# Exploring a minibinder for stringent starvation protein B

The target is stringent starvation protein B from Campylobacteraceae.

Target sequence: MNILKDSVFCDLMKNHAKECLEYLLERNRGFNIVVNLKNVKFNPELPKEISDNFSNLIMFELGNYTLESAFLEDGFLIFEAGFGNENFASTLSVPLSDIIQINLKNQPIFINLSIQEKKDNEEDKRAKSKKIFSSK

Starting minibinder: STRAEREAEFNAIAAHVDYVLDLLEKVDKTDEAKQFIAMSRATLAQLKAIFGGTDDPDVQEVAIIQVTVLRIVVKHFAKKNHPKRAKEFN

Computed backbone of the complex, before any changes:
Amino acid sequence: MNILKDSVFCDLMKNHAKECLEYLLERNRGFNIVVNLKNVKFNPELPKEISDNFSNLIMFELGNYTLESAFLEDGFLIFEAGFGNENFASTLSVPLSDIIQINLKNQPIFINLSIQEKKDNEEDKRAKSKKIFSSK
Amino acid sequence: STRAEREAEFNAIAAHVDYVLDLLEKVDKTDEAKQFIAMSRATLAQLKAIFGGTDDPDVQEVAIIQVTVLRIVVKHFAKKNHPKRAKEFN
Repeated sequence: MNILKDSVFCDLMKNHAKECLEYLLERNRGFNIVVNLKNVKFNPELPKEISDNFSNLIMFELGNYTLESAFLEDGFLIFEAGFGNENFASTLSVPLSDIIQINLKNQPIFINLSIQEKKDNEEDKRAKSKKIFSSK
Repeated sequence: STRAEREAEFNAIAAHVDYVLDLLEKVDKTDEAKQFIAMSRATLAQLKAIFGGTDDPDVQEVAIIQVTVLRIVVKHFAKKNHPKRAKEFN
């Protein structure tokens, strides 16, 4: 009934994001993403002084070193970035379903219009922890 | 969230986008900025029409997410092109 919450539509949006990212990464093209941080994993975890200031939606600019570090793995965009005044280095694992927009030269080339249910988010967190150990 | 809460949130974000675009238009007369401002204003108008044209809370929430993304994008453009004025765009 509600197509925005339909799991097939959510998967369509996720797969489209993947194809856009594959295209950009293969051509070494810089881009910006706006992501929902709720399911983003930082390794190492950021100091609380830095992470306490984050809003739910954050833009990351992938160029130069950050772009060079970026790759796709098992439903995630993975890249290294520096944070804060001391350039604290961390590797991000961004679920493709949490990428809200991809921009190239200030133009949106991908927008995720789907809505994920609250129950699915809790299951995704638990499945994500187990999924790291089963990379098929 | 209630309809009143969604409406207040959308309107506040939309007003901030208008403010940033108005300021950018005053300080940046380049063709690139003019095109970006025109595109952003068209997007904002579409989001206002979507939000105001529906009673569906899910569609309203999508519109709120998208106007929040628009705010992030316009602030980024403005601050990147005018870093000495970055605080004015906050």

Every structure and every change in binding described here is a computational prediction, unconfirmed by measurement.

## 1. His76→Leu

His76, on the binder's third helix, rests against the target's Met59. How does a leucine fare there?

The candidate is predicted to bind far worse, and no reliable complex emerges. Leucine ordinarily suits a methionine neighbor, so histidine's flat shape or polarity may matter.

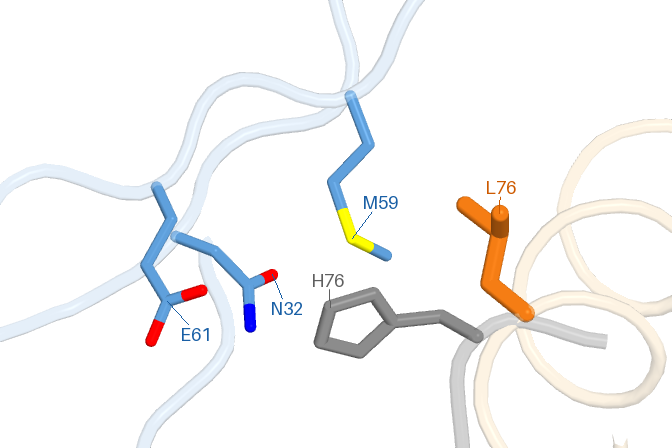
His76→Leu near the target's Asn32, Met59 and Glu61, with the old side chain gray, the new one orange and target residues blue. Here and below, any dashes link polar atoms that lie close in one sampled model; a bond that most other predictions lack is treated as absent in the text.

## 2. Phe36→Leu and Lys80→His

Phe36, on the binder's second helix, leans on the target's Asn106, while Lys80, on the third, forms a salt bridge with the target's Glu61. What follows when both change?

The predicted loss is large, and the binder's placement becomes uncertain. Losing the aromatic ring, the dependable positive charge or both could be responsible.

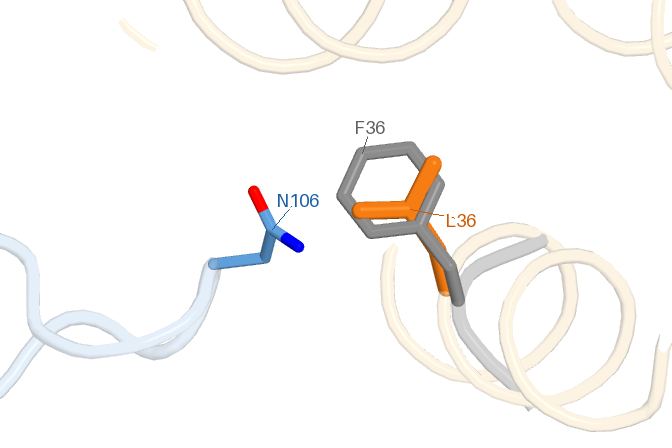
Phe36→Leu beside the target's Asn106, with the candidate overlaid on the parent's pose.

## 3. Val59→Ala and Lys80→Gln

The binder's Val59, on the third helix, only grazes the target's Leu4, and Lys80 pairs with the target's Glu61. What do alanine and glutamine do?

Predicted affinity decreases. Neither new residue holds a consistent contact with the target. The missing salt bridge is a plausible cause, though the two mutations cannot be separated.

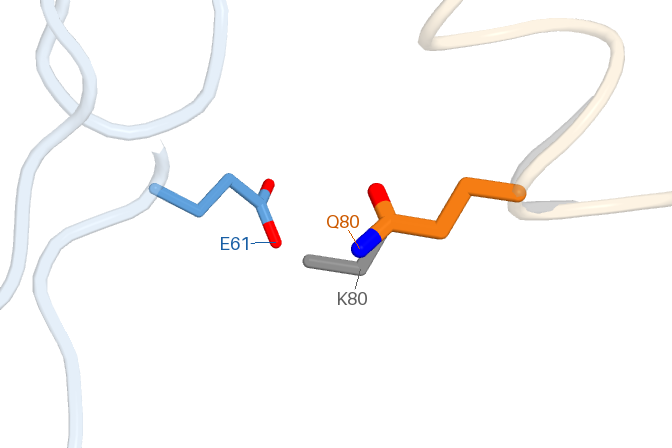
Lys80→Gln beside the target's Glu61.

## 4. Phe77→Val

Phe77, on the binder's third helix, lies against Asn106 in a target loop. How does a small, branched side chain compare?

It is predicted to impair binding. Valine still meets Asn106, but presumably covers its amide less well than a broad ring does.

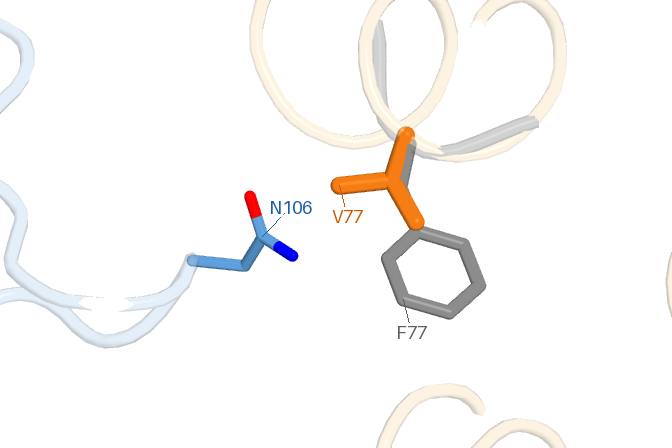
Phe77→Val beside the target's Asn106, with the parent overlaid on the new pose.

## 5. Val69→Ala and Ile72→Arg

On the binder's third helix, Val69 touches the target's Val34 and Gln101, and Ile72 touches its Val34, Leu57 and Met59. How do these strand residues receive alanine and arginine?

This is a much poorer predicted binder, with no dependable docking arrangement. Alanine may leave a gap, and arginine brings charge to a largely hydrophobic patch. Either could do the damage.

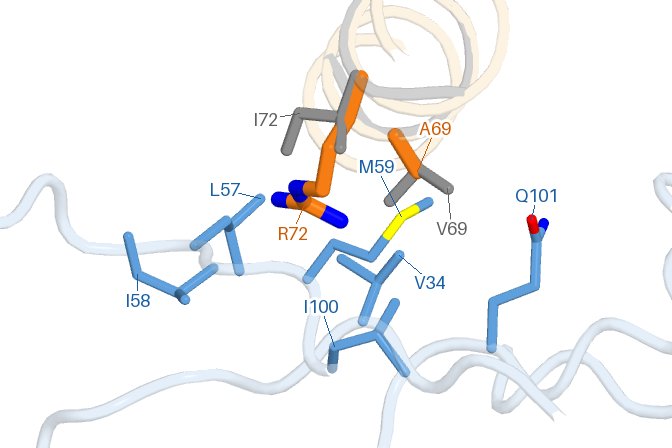
Val69→Ala and Ile72→Arg overlaid on the parent's pose, near the target's Val34, Leu57, Ile58, Met59, Ile100 and Gln101.

## 6. Phe77→Leu

Return to the binder's Phe77, resting on the target's Asn106. What about leucine, which is larger than valine?

Predicted affinity falls sharply, and the complex cannot be placed with confidence. Both substitutions suggest a preference for the ring, but the contacts do not explain why leucine fares worse than valine.

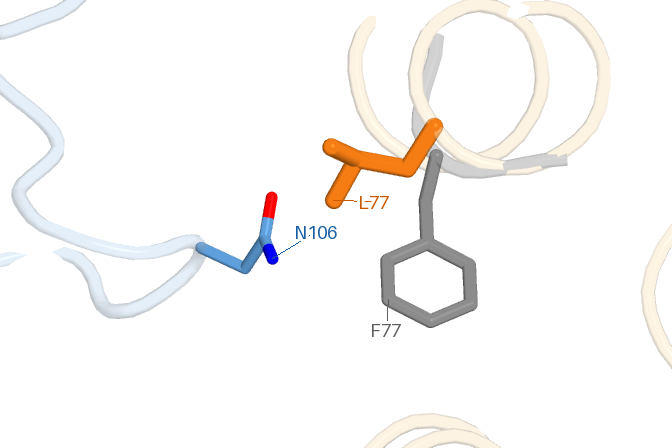
Phe77→Leu beside the target's Asn106, with the candidate overlaid on the parent's pose.

## 7. Val69→Gly

The binder's Val69 sits against the target's Val34 and Gln101. What happens without its side chain?

The result is a large predicted loss, with no trustworthy bound structure. Glycine probably leaves a cavity at the interface, and its flexibility may also loosen the helix.

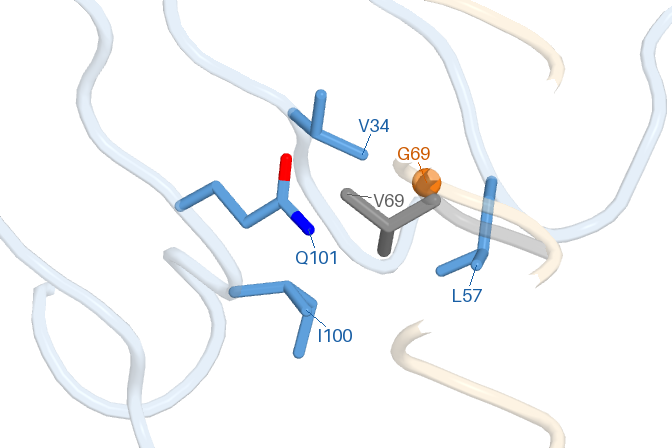
Val69→Gly near the target's Val34, Leu57, Ile100 and Gln101.

## 8. Asp58→Ile and Gln66→Gly

Asp58, on the binder's third helix, hydrogen-bonds to the target's Asn2, forms a salt bridge with its Lys5 and touches its Ile115. Further along, Gln66 brushes the target's Ile100, Gln101, Ile111 and Asn112. What does replacing both bring?

The candidate is predicted to bind much worse, and its position is unresolved. Isoleucine cannot make aspartate's polar interactions, and glycine may weaken the helix. Their separate effects are unknown.

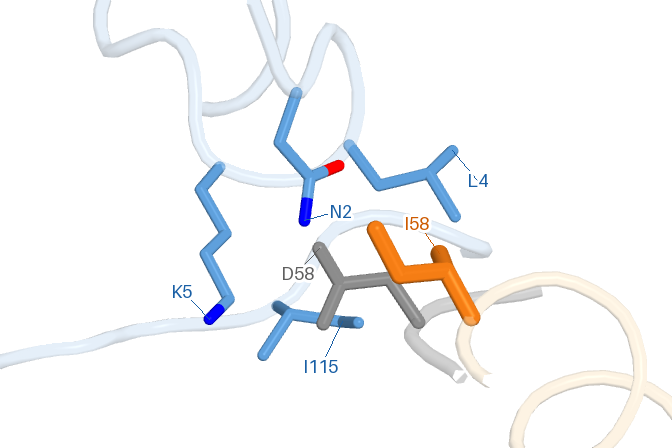
Asp58→Ile near the target's Asn2, Leu4, Lys5 and Ile115.

## 9. Val62→His and Val69→Thr

On the binder's third helix, Val62 touches Ile115 in a target loop, and Val69 meets the target's Val34 and Gln101. How do two more polar residues fare?

They are predicted to improve binding, and this candidate becomes the parent sequence. His62 lies against the target's Leu113 and Ile115 and hydrogen-bonds to its Ser114 backbone. Thr69, shaped much like valine, keeps the old contacts and adds the target's Ile100.

Elsewhere, the binder's Glu32 gains a hydrogen bond to Asn106, its Asp56 a salt bridge with Lys5, and its Ile65 a contact with Ile100. Its Phe36 leaves Asn106, and its Asp58 leaves Ile115. The fit seems to adjust broadly, and neither mutation can take sole credit.

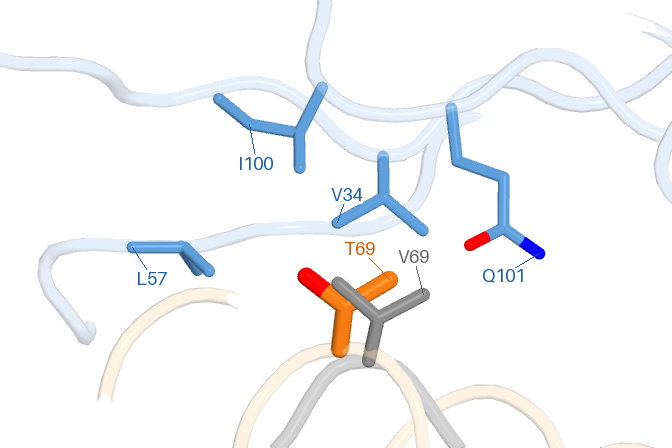
Val69→Thr near the target's Val34, Leu57, Ile100 and Gln101.

## 10. Asp58→Tyr

In the new parent sequence, Asp58 pairs with the target's Lys5 but also lies against its Glu117, another negative charge. What does an uncharged ring do here?

It is predicted to impair binding severely. Tyr58 touches Glu117 but loses Lys5, suggesting that the salt bridge is worth more than relief from the repulsion.

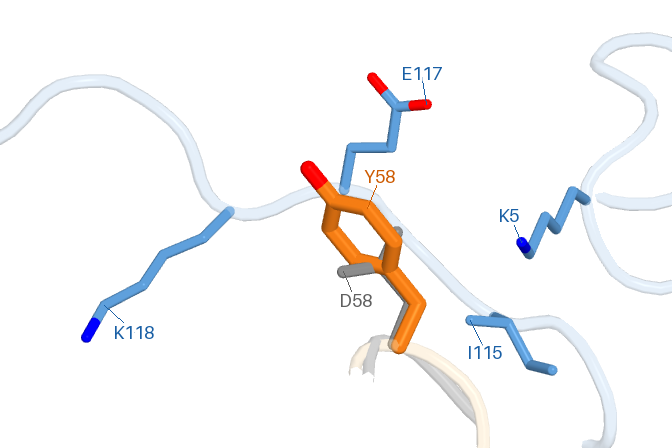
Asp58→Tyr near the target's Lys5, Ile115, Glu117 and Lys118.

## 11. Asp58→Glu

The binder's Asp58 again sits between the target's Lys5 and Glu117. What if its charge stays and its side chain lengthens?

Predicted affinity decreases. Glu58 keeps the Lys5 salt bridge and no longer touches Glu117. Charge alone therefore seems insufficient, and aspartate's shorter reach may fit better.

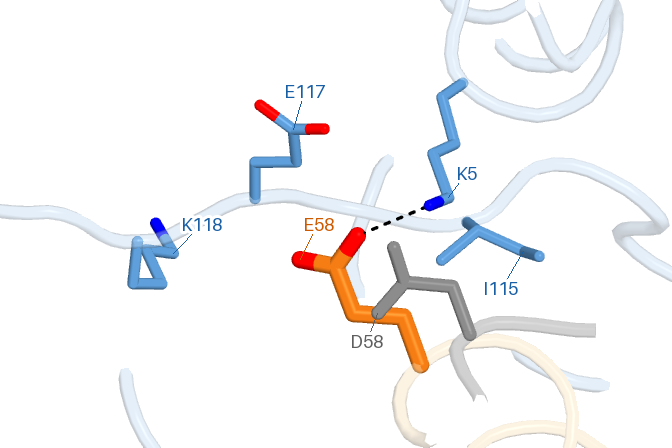
Asp58→Glu near the target's Lys5, Ile115, Glu117 and Lys118.

## 12. Val73→Leu

Val73, on the binder's third helix, only skims the target's Val34, Met59, Gln101 and Asn103. How does a larger hydrophobic residue do?

It is a far poorer predicted binder. Leu73 makes only glancing contact with the last three, and the binder's Thr69 loses the target's Ile100. Leucine's forked end may fit awkwardly, though these small changes hardly explain so large an effect.

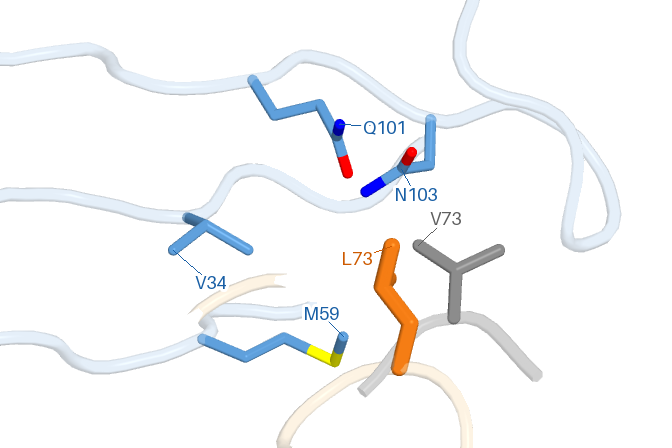
Val73→Leu near the target's Val34, Met59, Gln101 and Asn103.

## 13. Asp56→Asn

Asp56, in a binder loop, forms a salt bridge with Lys5 on a target helix. What happens with the same shape but no charge?

The candidate is predicted to bind worse. Asn56 has no lasting target contact, which points to the negative charge as the useful feature.

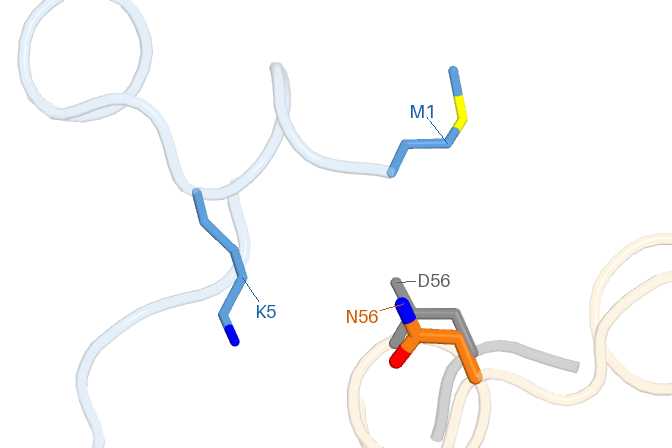
Asp56→Asn near the target's Met1 and Lys5.

## 14. Met39→Gln

Met39, on the binder's second helix, touched the target's Gln107 in the starting design but has no stable contact in the parent sequence. What does glutamine change?

It brings a predicted gain and is carried into the parent sequence. Gln39 hydrogen-bonds to Gln107. An amide has about methionine's reach and can both donate and accept hydrogen bonds, which likely suits this polar partner.

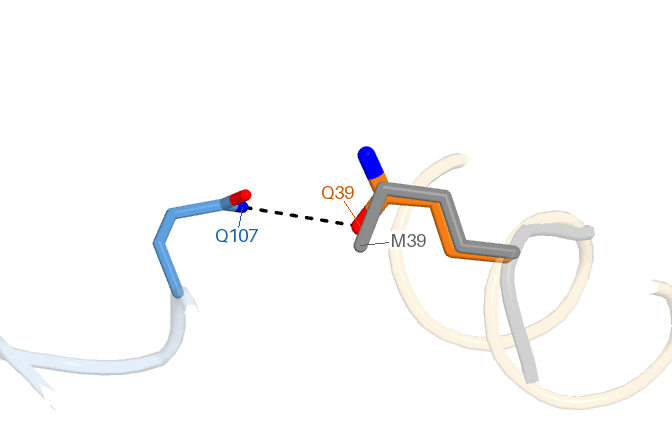
Met39→Gln beside the target's Gln107.

## 15. Ile65→Val

Ile65, on the binder's third helix, rests on the target's Ile100. What is one methyl group worth here?

Predicted binding is essentially unchanged, and the parent sequence stays. Val65 still reaches Ile100, so either branched hydrophobic residue appears adequate.

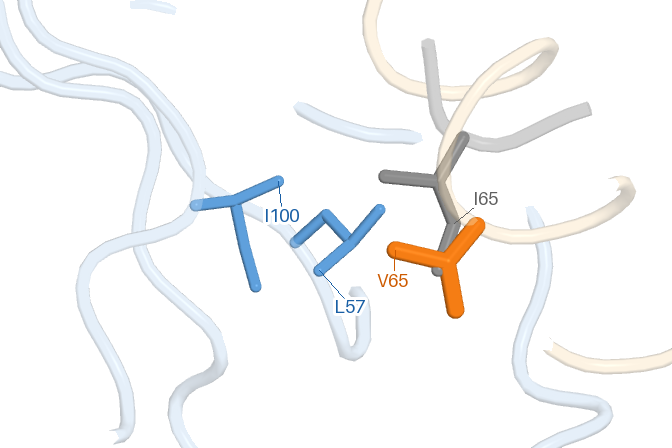
Ile65→Val near the target's Leu57 and Ile100.

## 16. Val73→Met

The binder's Val73 still only skims the target's Val34, Met59, Gln101 and Asn103. How does a long, unbranched side chain fare?

Predicted affinity holds about level, and the mutation is not kept. Met73 settles against the target's Asn103 and Asn106, and the binder's Phe36 regains Asn106. Flexibility may let methionine fit where leucine struggles, but added contact need not mean added predicted affinity.

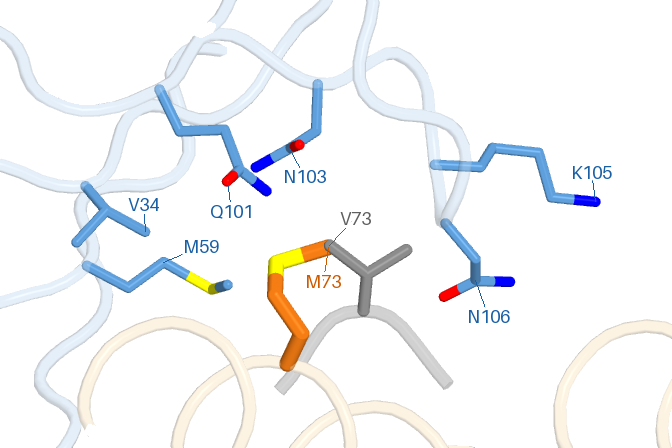
Val73→Met near the target's Val34, Met59, Gln101, Asn103, Lys105 and Asn106.

## 17. His62→Val and Val73→Asn

The binder's His62 touches the target's Leu113 and Ile115 and bonds to its Ser114 backbone, while Val73 has only its light contacts. What comes of restoring valine at 62 and placing an amide at 73?

The candidate is predicted to bind about as well, so the parent sequence stands. The binder shifts position. Val62 keeps only Ile115, while Asn73 hydrogen-bonds to the target's Gln101 and Asn103. The binder's Glu32, Asp56 and Thr69 lose their links to Asn106, Lys5 and Ile100, respectively. Gains and losses may simply cancel.

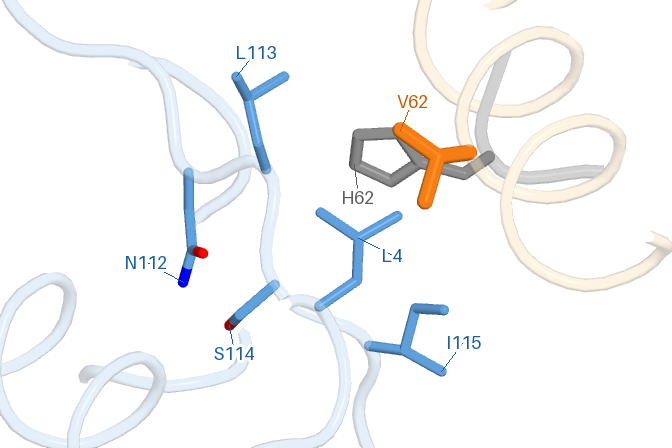
His62→Val near the target's Leu4, Asn112, Leu113, Ser114 and Ile115.

## 18. Gln66→Arg

The binder's Gln66 lightly touches the target's Ile100, Ile111 and Asn112. What does a longer, positively charged side chain do?

Predicted affinity increases, and the mutation joins the parent sequence. Arg66 merely brushes the target's Ile111 and Leu113. The binder's His62, however, gains a hydrogen bond to the target's Asn112 backbone, while its Thr69 loses Ile100. The benefit may be indirect, since arginine's own contacts do not explain it.

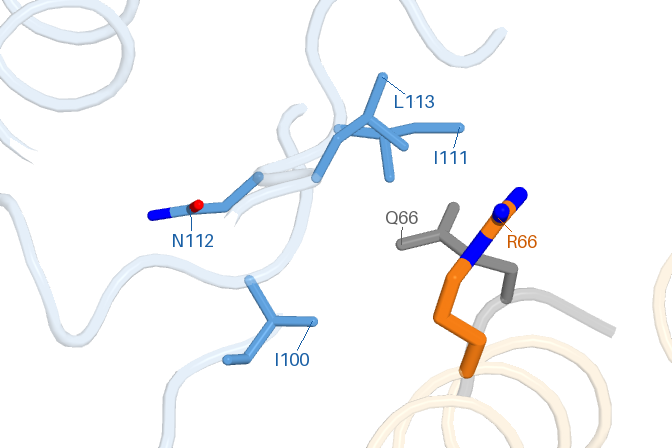
Gln66→Arg near the target's Ile100, Ile111, Asn112 and Leu113.

## What does this target want from a binder?

The best design carries Met39→Gln, Val62→His, Gln66→Arg and Val69→Thr. It is predicted to bind far better than the starting design, with a confidently modelled interface.

Final minibinder: STRAEREAEFNAIAAHVDYVLDLLEKVDKTDEAKQFIAQSRATLAQLKAIFGGTDDPDVQEHAIIRVTTLRIVVKHFAKKNHPKRAKEFN

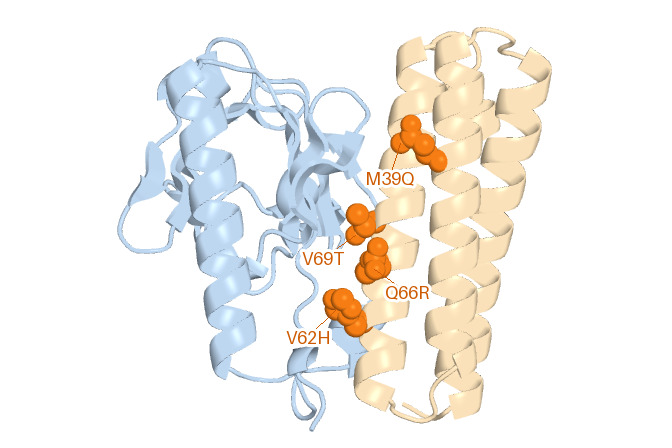
The final complex, with the target pale blue, the binder pale orange and side chains that differ from the start as orange spheres.

The predictions favor a binder whose third helix lies closely against the target's strands. Binder position 65 takes isoleucine or valine against Ile100, while Thr68, Thr69, Ile72 and His76 cover the target's Val34, Leu57, Met59 and Gln101. A compact, branched side chain appears to suit position 69.

Around this patch, the predictions favor matched polar groups. The binder's Asp56 and Asp58 supply short, negative side chains for the target's Lys5, and Asp58 also bonds to its Lys118 backbone. The binder's Gln39 offers an amide to Gln107, and its Glu32, Phe36 and Phe77 surround Asn106. Its His62 meets the target loop from Asn112 to Ile115, with Arg66 nearby, although histidine's benefit is never isolated.

The predictions disfavor glycine at binder position 69, leucine at 73 or 76, valine or leucine in place of the ring at 77, neutralizing Asp56, and neutralizing or lengthening Asp58. Arginine at 72, glycine at 66, leucine at 36 and replacing Lys80 also merit caution, though each appears only alongside another mutation.